Designing a nanobody against the flagellar secretion chaperone FliS

A glutamate sits on a helix of FliS, its negative charge right beside a hydrophobic patch of leucine, methionine, isoleucine and phenylalanine. What should a nanobody offer such a mixed surface? Our target is FliS from Bacillota, a chaperone that escorts flagellin before export. Every structure and verdict on binding here is computed, and none has been checked by experiment.

Target sequence: MVQSGANAYMNNSVSTASPQELTLMLYNGAIKFANQGLVELDNKNIEKVNNNLMRVQDIISEFRITLNRDVPIAKEMDKLYEYMIWRLTEANMSKDKAMVEEVIEMLRELRDTWKEAMKLAKTGNKPASGE

Starting nanobody: QVQLQESGGGLVQAGGSLRLSCAASAALSGFLSVGWYRQAPGKERAAAAAATGGGTDRAADSVKGRFTISRDNAKNTVYLQMNSLKPEDTAVYYCAAFDILLDFKRYWGQGTQVTVSS

Numbering runs sequentially along each chain, without an antibody scheme. In the starting model, binder Leu32 and Ser33 in CDR1, and Phe98 and Arg106 in CDR3, surround that glutamate, target Glu62. Binder Ile100 and Phe104 lie on the patch around target Met25 and Leu26. Each step mutates the parent sequence, meaning the best nanobody so far.

Step 1. What happens if we change lysine 105 to arginine in CDR3? Prediction: affinity is about the same, and the parent sequence stays. The lysine has no steady partner, while the arginine lies near the like charge of target Arg55. Elsewhere, binder Arg106 gains packing against target Glu62, and binder Leu101 leaves target Met10, with no clear net effect.

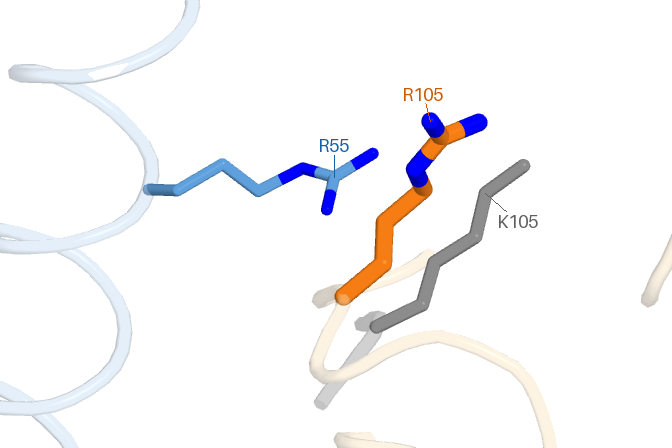
Lysine 105 to arginine beside target Arg55, with the old side chain gray, the new one orange and the target blue. Throughout, dashed lines are the polar contacts of just the one model drawn; a bond that most other predictions lack is treated as absent in the text.

Step 2. What about leucine 32 to tyrosine, glycine 53 to phenylalanine and leucine 101 to glycine, one in each CDR? Prediction: the modelled interaction gets stronger, and this becomes the parent sequence. Tyr32 keeps the leucine's contacts with target Leu26 and Glu62 and adds Leu22. Phe53 grazes target Pro19, while Gly101 gives up target Met10 and Ser13. The pose shifts, bringing binder framework residues Tyr37 and Ala47 onto target Ile65, and binder Arg58 onto target Asn68, though binder Arg106 loses its salt bridge to target Asp58. Broader packing may explain the gain, but no single mutation can claim it.

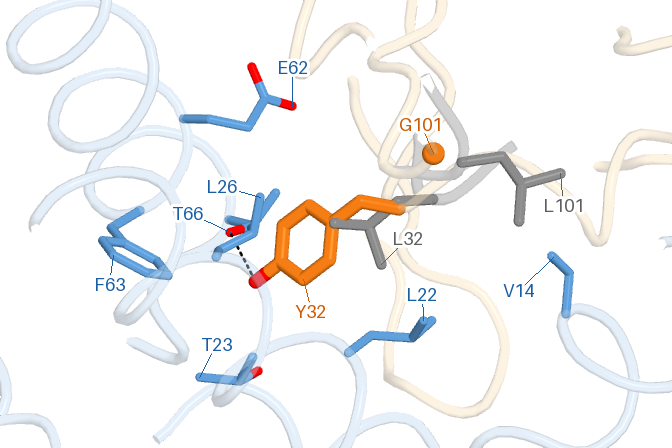
Leucine 32 to tyrosine and leucine 101 to glycine, with target residues including Val14, Leu22, Leu26 and Glu62.

Step 3. How does serine 33 to threonine in CDR1 fare? Prediction: it is a better predicted binder, and we carry it forward. Thr33 preserves the hydrogen bond to target Glu62 and also packs against that residue, suggesting that the extra methyl group improves the fit. Binder Phe53 meanwhile settles against target Val14 and Leu22.

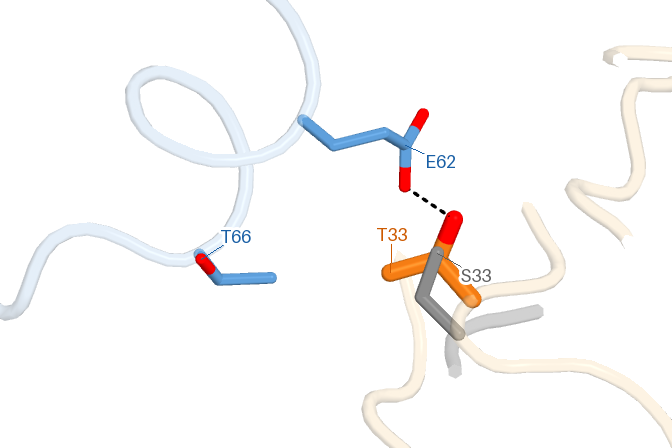
Serine 33 to threonine, with target Glu62 and Thr66.

Step 4. What does lysine 105 to arginine do in this background? Prediction: the modelled interaction is essentially unchanged, so the lysine remains. Lys105 only brushes target Arg55, and arginine again puts positive charge near it. Binder Tyr32 picks up a hydrogen bond to target Thr23, without evident benefit.

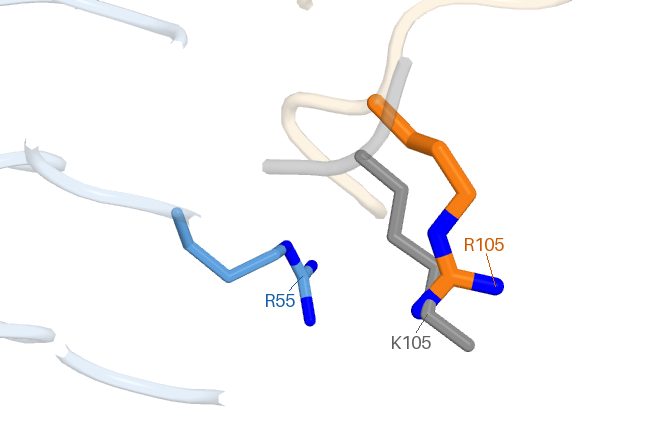
Lysine 105 to arginine, with target Arg55.

Step 5. Suppose we combine serine 29 to alanine and glycine 30 to arginine in CDR1 with arginine 58 to aspartate in CDR2: what follows? Prediction: the variant is expected to bind far worse and is dropped. In the parent sequence, Ser29 and Gly30 skim target Val14, whereas Arg58 hydrogen-bonds to the backbone of target Thr66 and Leu67 and lies against both and Asn68. The variant cannot be placed reliably, so its contacts are unknown. An aspartate side chain cannot donate those bonds, but replacing a flexible glycine might also disturb CDR1.

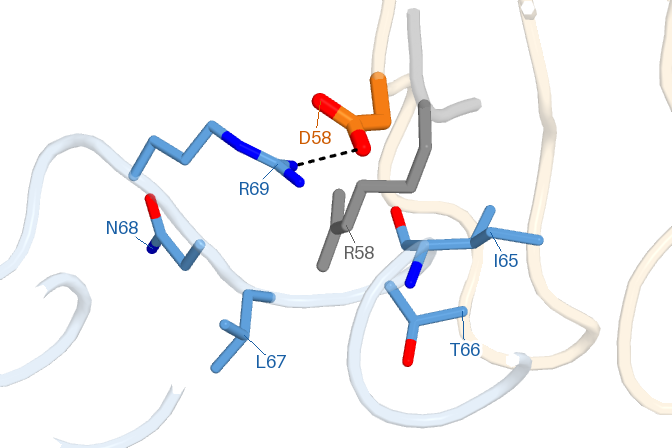
Arginine 58 to aspartate, with the target stretch from Ile65 to Arg69.

Step 6. Where do phenylalanine 53 to tryptophan, arginine 58 to leucine and lysine 105 to histidine take us? Prediction: affinity is much lower, and none is kept. Trp53 holds target Leu22 but trades Val14 for Pro19, and His105 rests on target Arg55. Leu58 meets target Ile65 and Thr66 but lacks arginine's backbone hydrogen bonds, while binder Thr52 loses target Thr66. The missing bonds are a plausible cause, although the mutations are not separated.

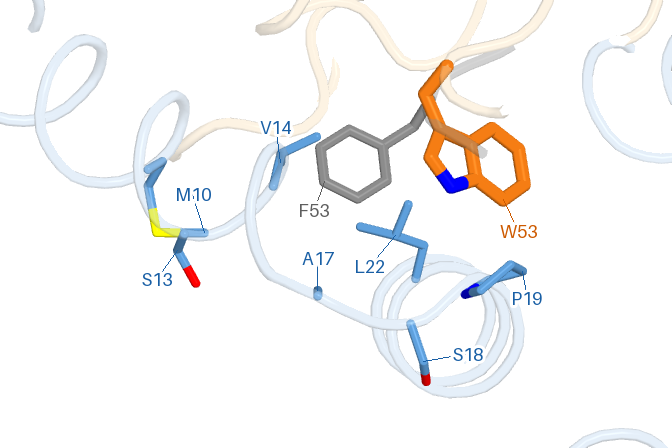
Phenylalanine 53 to tryptophan, with target residues including Val14, Pro19 and Leu22.

Step 7. What would you expect from phenylalanine 98 to leucine in CDR3? Prediction: the modelled interaction gets much weaker, so phenylalanine stays. Its ring spans target Leu26, Asp58, Ile59 and Glu62, whereas leucine reaches only Glu62. Binder Tyr32 also loses target Thr66. Both side chains are hydrophobic, so the ring's size and flat shape probably make the difference.

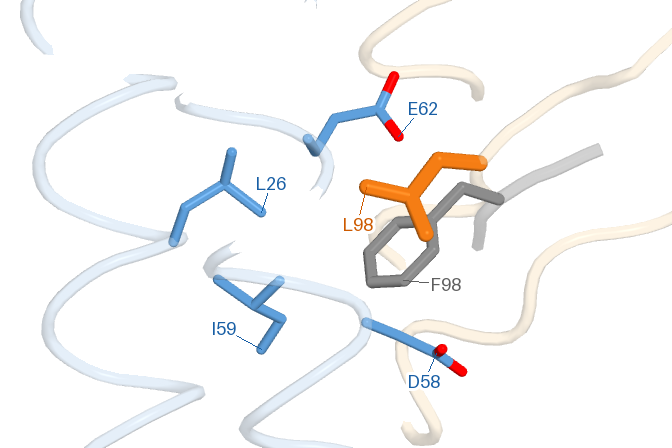
Phenylalanine 98 to leucine among target Leu26, Asp58, Ile59 and Glu62.

Step 8. And glycine 54 to serine, in CDR2? Prediction: the two come out about level, and we keep the glycine. Either residue makes only glancing contact with target Pro19, and the added hydroxyl appears to find no partner.

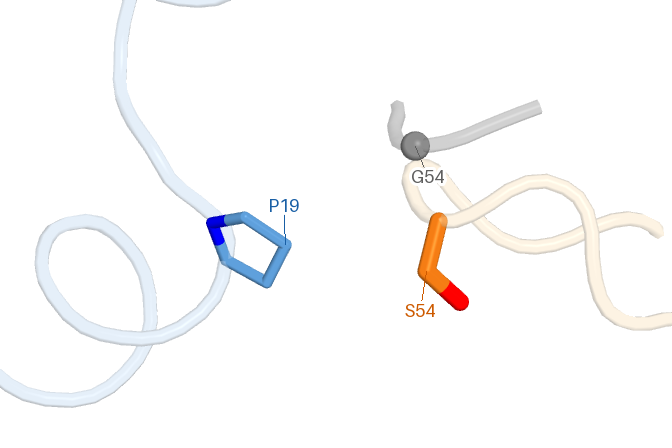
Glycine 54 to serine near target Pro19.

Step 9. What comes of tyrosine 32 to methionine? Prediction: this is a poorer predicted binder, and the parent sequence stands. Tyrosine lies across target Leu22, Leu26, Glu62 and Thr66, while methionine retains only Leu26. A slim, flexible chain seems unable to bridge these two helical stretches as the broad ring does.

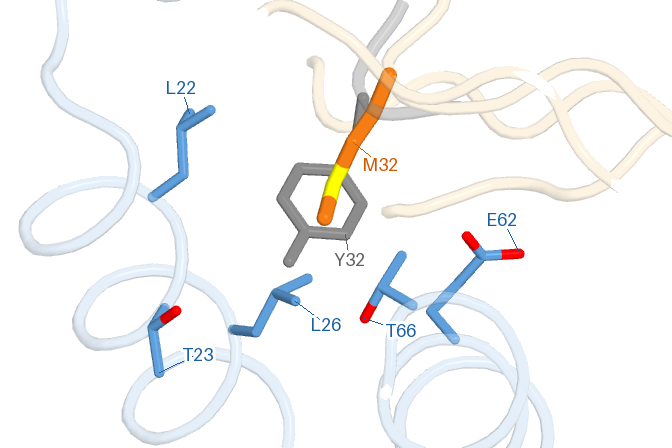
Tyrosine 32 to methionine, with target Leu22, Thr23, Leu26, Glu62 and Thr66.

Step 10. What if tyrosine 32 to methionine comes with glycine 54 to tyrosine and aspartate 103 to glutamate? Prediction: the combination comes out behind and is set aside. Met32 again holds only target Leu26. Tyr54 gains packing on target Pro19 and Leu22, and Glu103 keeps the backbone hydrogen bond to target Arg55. Binder Ala50 and Leu102 pick up target Ile65 and Asn7, respectively, while binder Thr52 and Phe98 lose target Thr66 and Asp58. Given step 9, the additions apparently cannot make up for the missing ring at position 32.

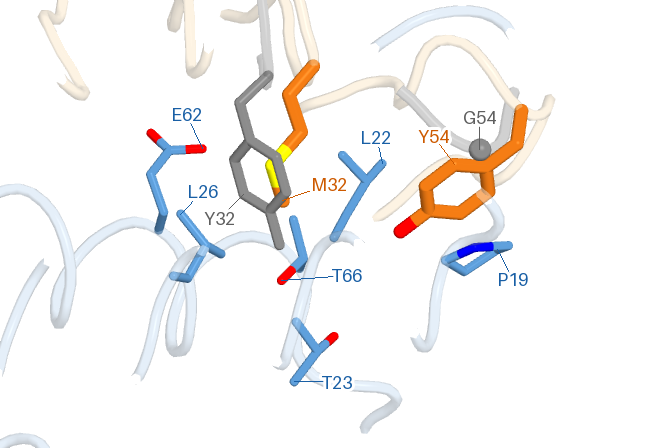
Tyrosine 32 to methionine and glycine 54 to tyrosine, with target residues including Pro19, Leu22, Leu26 and Glu62.

Step 11. How does the interface take phenylalanine 104 to tyrosine in CDR3? Prediction: affinity hardly moves, and phenylalanine is retained. Both rings cover target Leu26, Gly29 and Phe33. Tyrosine hydrogen-bonds to the backbone of target Met25, but gives up packing on Met25 and Ile59 and a backbone hydrogen bond to target Arg55. Binder Tyr32 adds a hydrogen bond to target Thr23. The gains and losses seem to cancel.

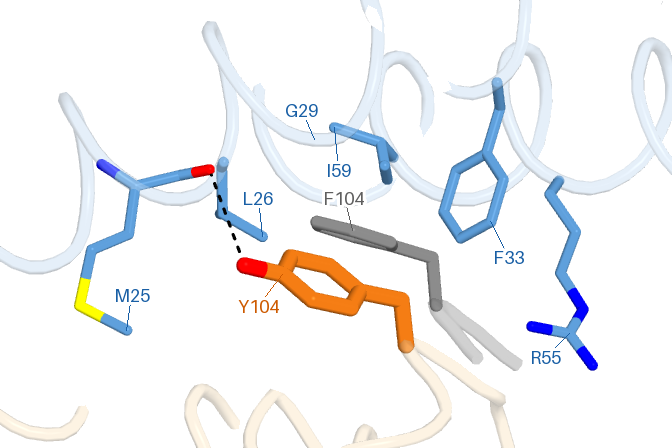
Phenylalanine 104 to tyrosine, with target Met25, Leu26, Gly29, Phe33, Arg55 and Ile59.

Step 12. What is your guess for leucine 102 to aspartate, also in CDR3? Prediction: affinity is higher, and the variant becomes the parent sequence. Neither residue has a steady target contact. However, the neighbouring binder Asp103 gains a salt bridge to target Lys32, while binder Phe53 loses target Val14. The benefit may be indirect, with the new charge adjusting the loop or suiting the positive surroundings of target Lys32 and Arg55.

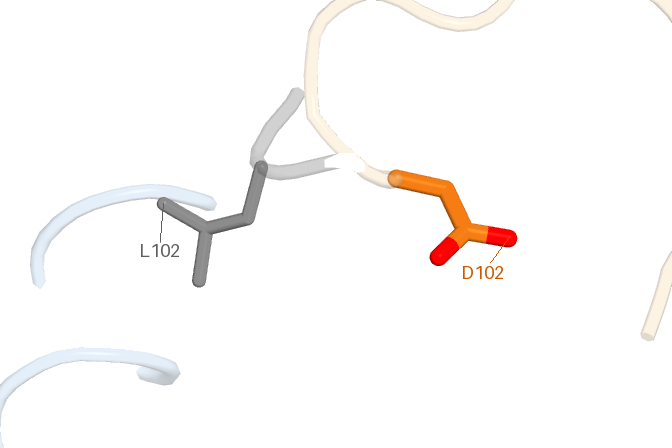
Leucine 102 to aspartate, with the earlier binder laid onto the variant's pose and no target residue near enough to draw.

Step 13. With that aspartate in place, what does phenylalanine 98 to leucine do? Prediction: it falls far behind, and we keep the ring. Leucine touches target Leu26 and Glu62 this time but misses Ile59, which phenylalanine reaches. Binder Tyr32 gains a hydrogen bond to target Thr23 and loses target Thr66. Both attempts lose Ile59 and Thr66, suggesting that Phe98 fills its own space and also supports nearby packing.

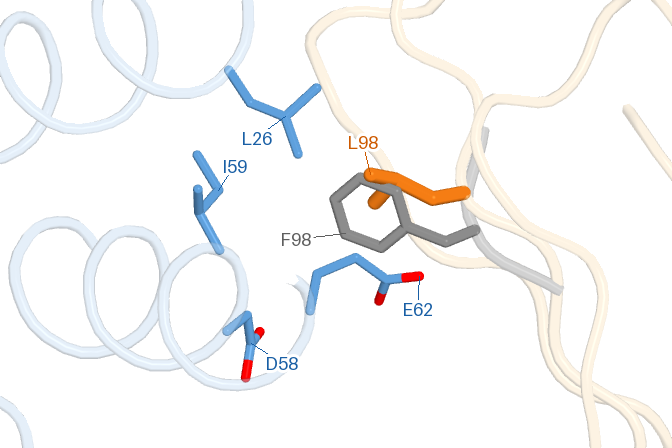
Phenylalanine 98 to leucine, with target Leu26, Asp58, Ile59 and Glu62.

Step 14. What follows from arginine 106 to valine in CDR3? Prediction: the variant is a much poorer predicted binder, so arginine stays. Arg106 forms salt bridges with target Asp58 and Glu62, packs against Asp58 and hydrogen-bonds to its backbone. Valine keeps only the packing, and binder Tyr32 slips off target Thr66. A short, neutral side chain presumably leaves this acidic pair without the opposite charge it favors.

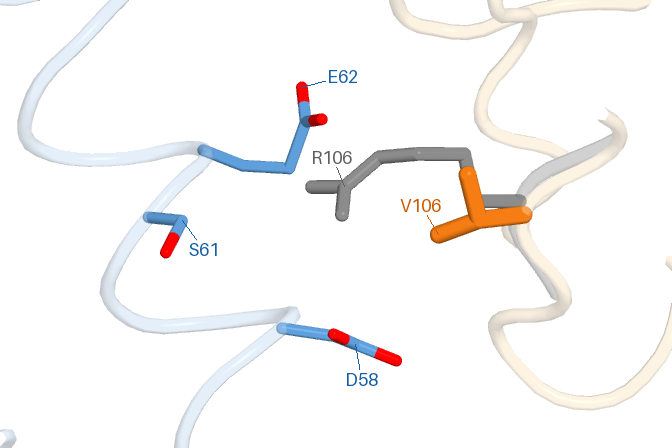
Arginine 106 to valine, with target Asp58, Ser61 and Glu62.

Step 15. How do tyrosine 32 to threonine, arginine 58 to lysine and phenylalanine 98 to glutamine fare together? Prediction: the modelled interaction is far weaker, and the parent sequence is unchanged. No reliable arrangement emerges, so we can reason only from the old contacts. Both rings that covered target Leu26 and Glu62 become smaller polar groups, and lysine, though positive, may not reproduce arginine's bonds to the backbone of target Thr66 and Leu67. Earlier steps make the rings likely contributors, but we cannot apportion the loss.

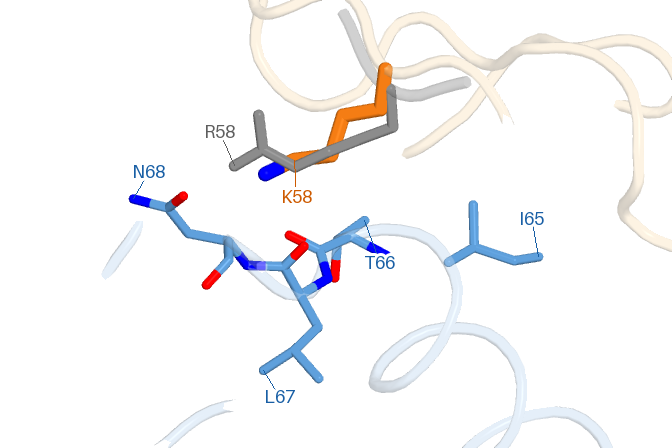
Arginine 58 to lysine, with the variant laid onto the earlier design's pose beside target Ile65, Thr66, Leu67 and Asn68.

The best design is therefore that of step 12, which has a confidently modelled interface and is predicted to bind far better than the start. It carries Tyr32, Phe53 and Gly101 from step 2, Thr33 from step 3, and Asp102.

Final nanobody: QVQLQESGGGLVQAGGSLRLSCAASAALSGFYTVGWYRQAPGKERAAAAAATFGGTDRAADSVKGRFTISRDNAKNTVYLQMNSLKPEDTAVYYCAAFDIGDDFKRYWGQGTQVTVSS

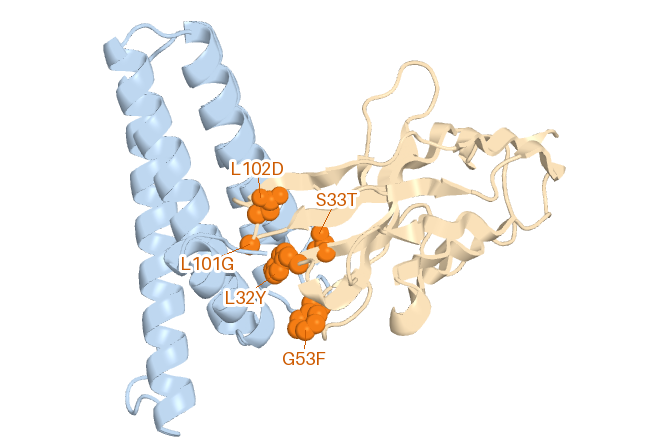
The whole final complex, with the target pale blue, the binder pale orange and the side chains that differ from the start as orange spheres.

So what does FliS want from a binder? The predictions favor aromatic rings at binder positions 32 and 98, spanning target Leu26 and Glu62. They also favor polar partners for that glutamate: threonine at binder position 33, and arginine at 106, which pairs with target Asp58 too. Binder Ile100, never varied, and Phe104 cover the hydrophobic patch, with tyrosine doing about as well at 104.

Around this core, the models favor aspartate at binder position 102, beside an Asp103 that pairs with target Lys32 and Arg55. Binder Tyr37 and Ala47 rest on target Ile65, and binder Thr52 on target Thr66. Binder Arg58 looks worth keeping for its bonds to the target backbone, although it is never changed alone. Serine at binder position 54 and arginine at 105 offer no clear predicted gain. Above all, the predictions argue against replacing the binder's rings at 32 and 98 with smaller side chains, or trading its long, charged Arg106 for a short hydrophobic one.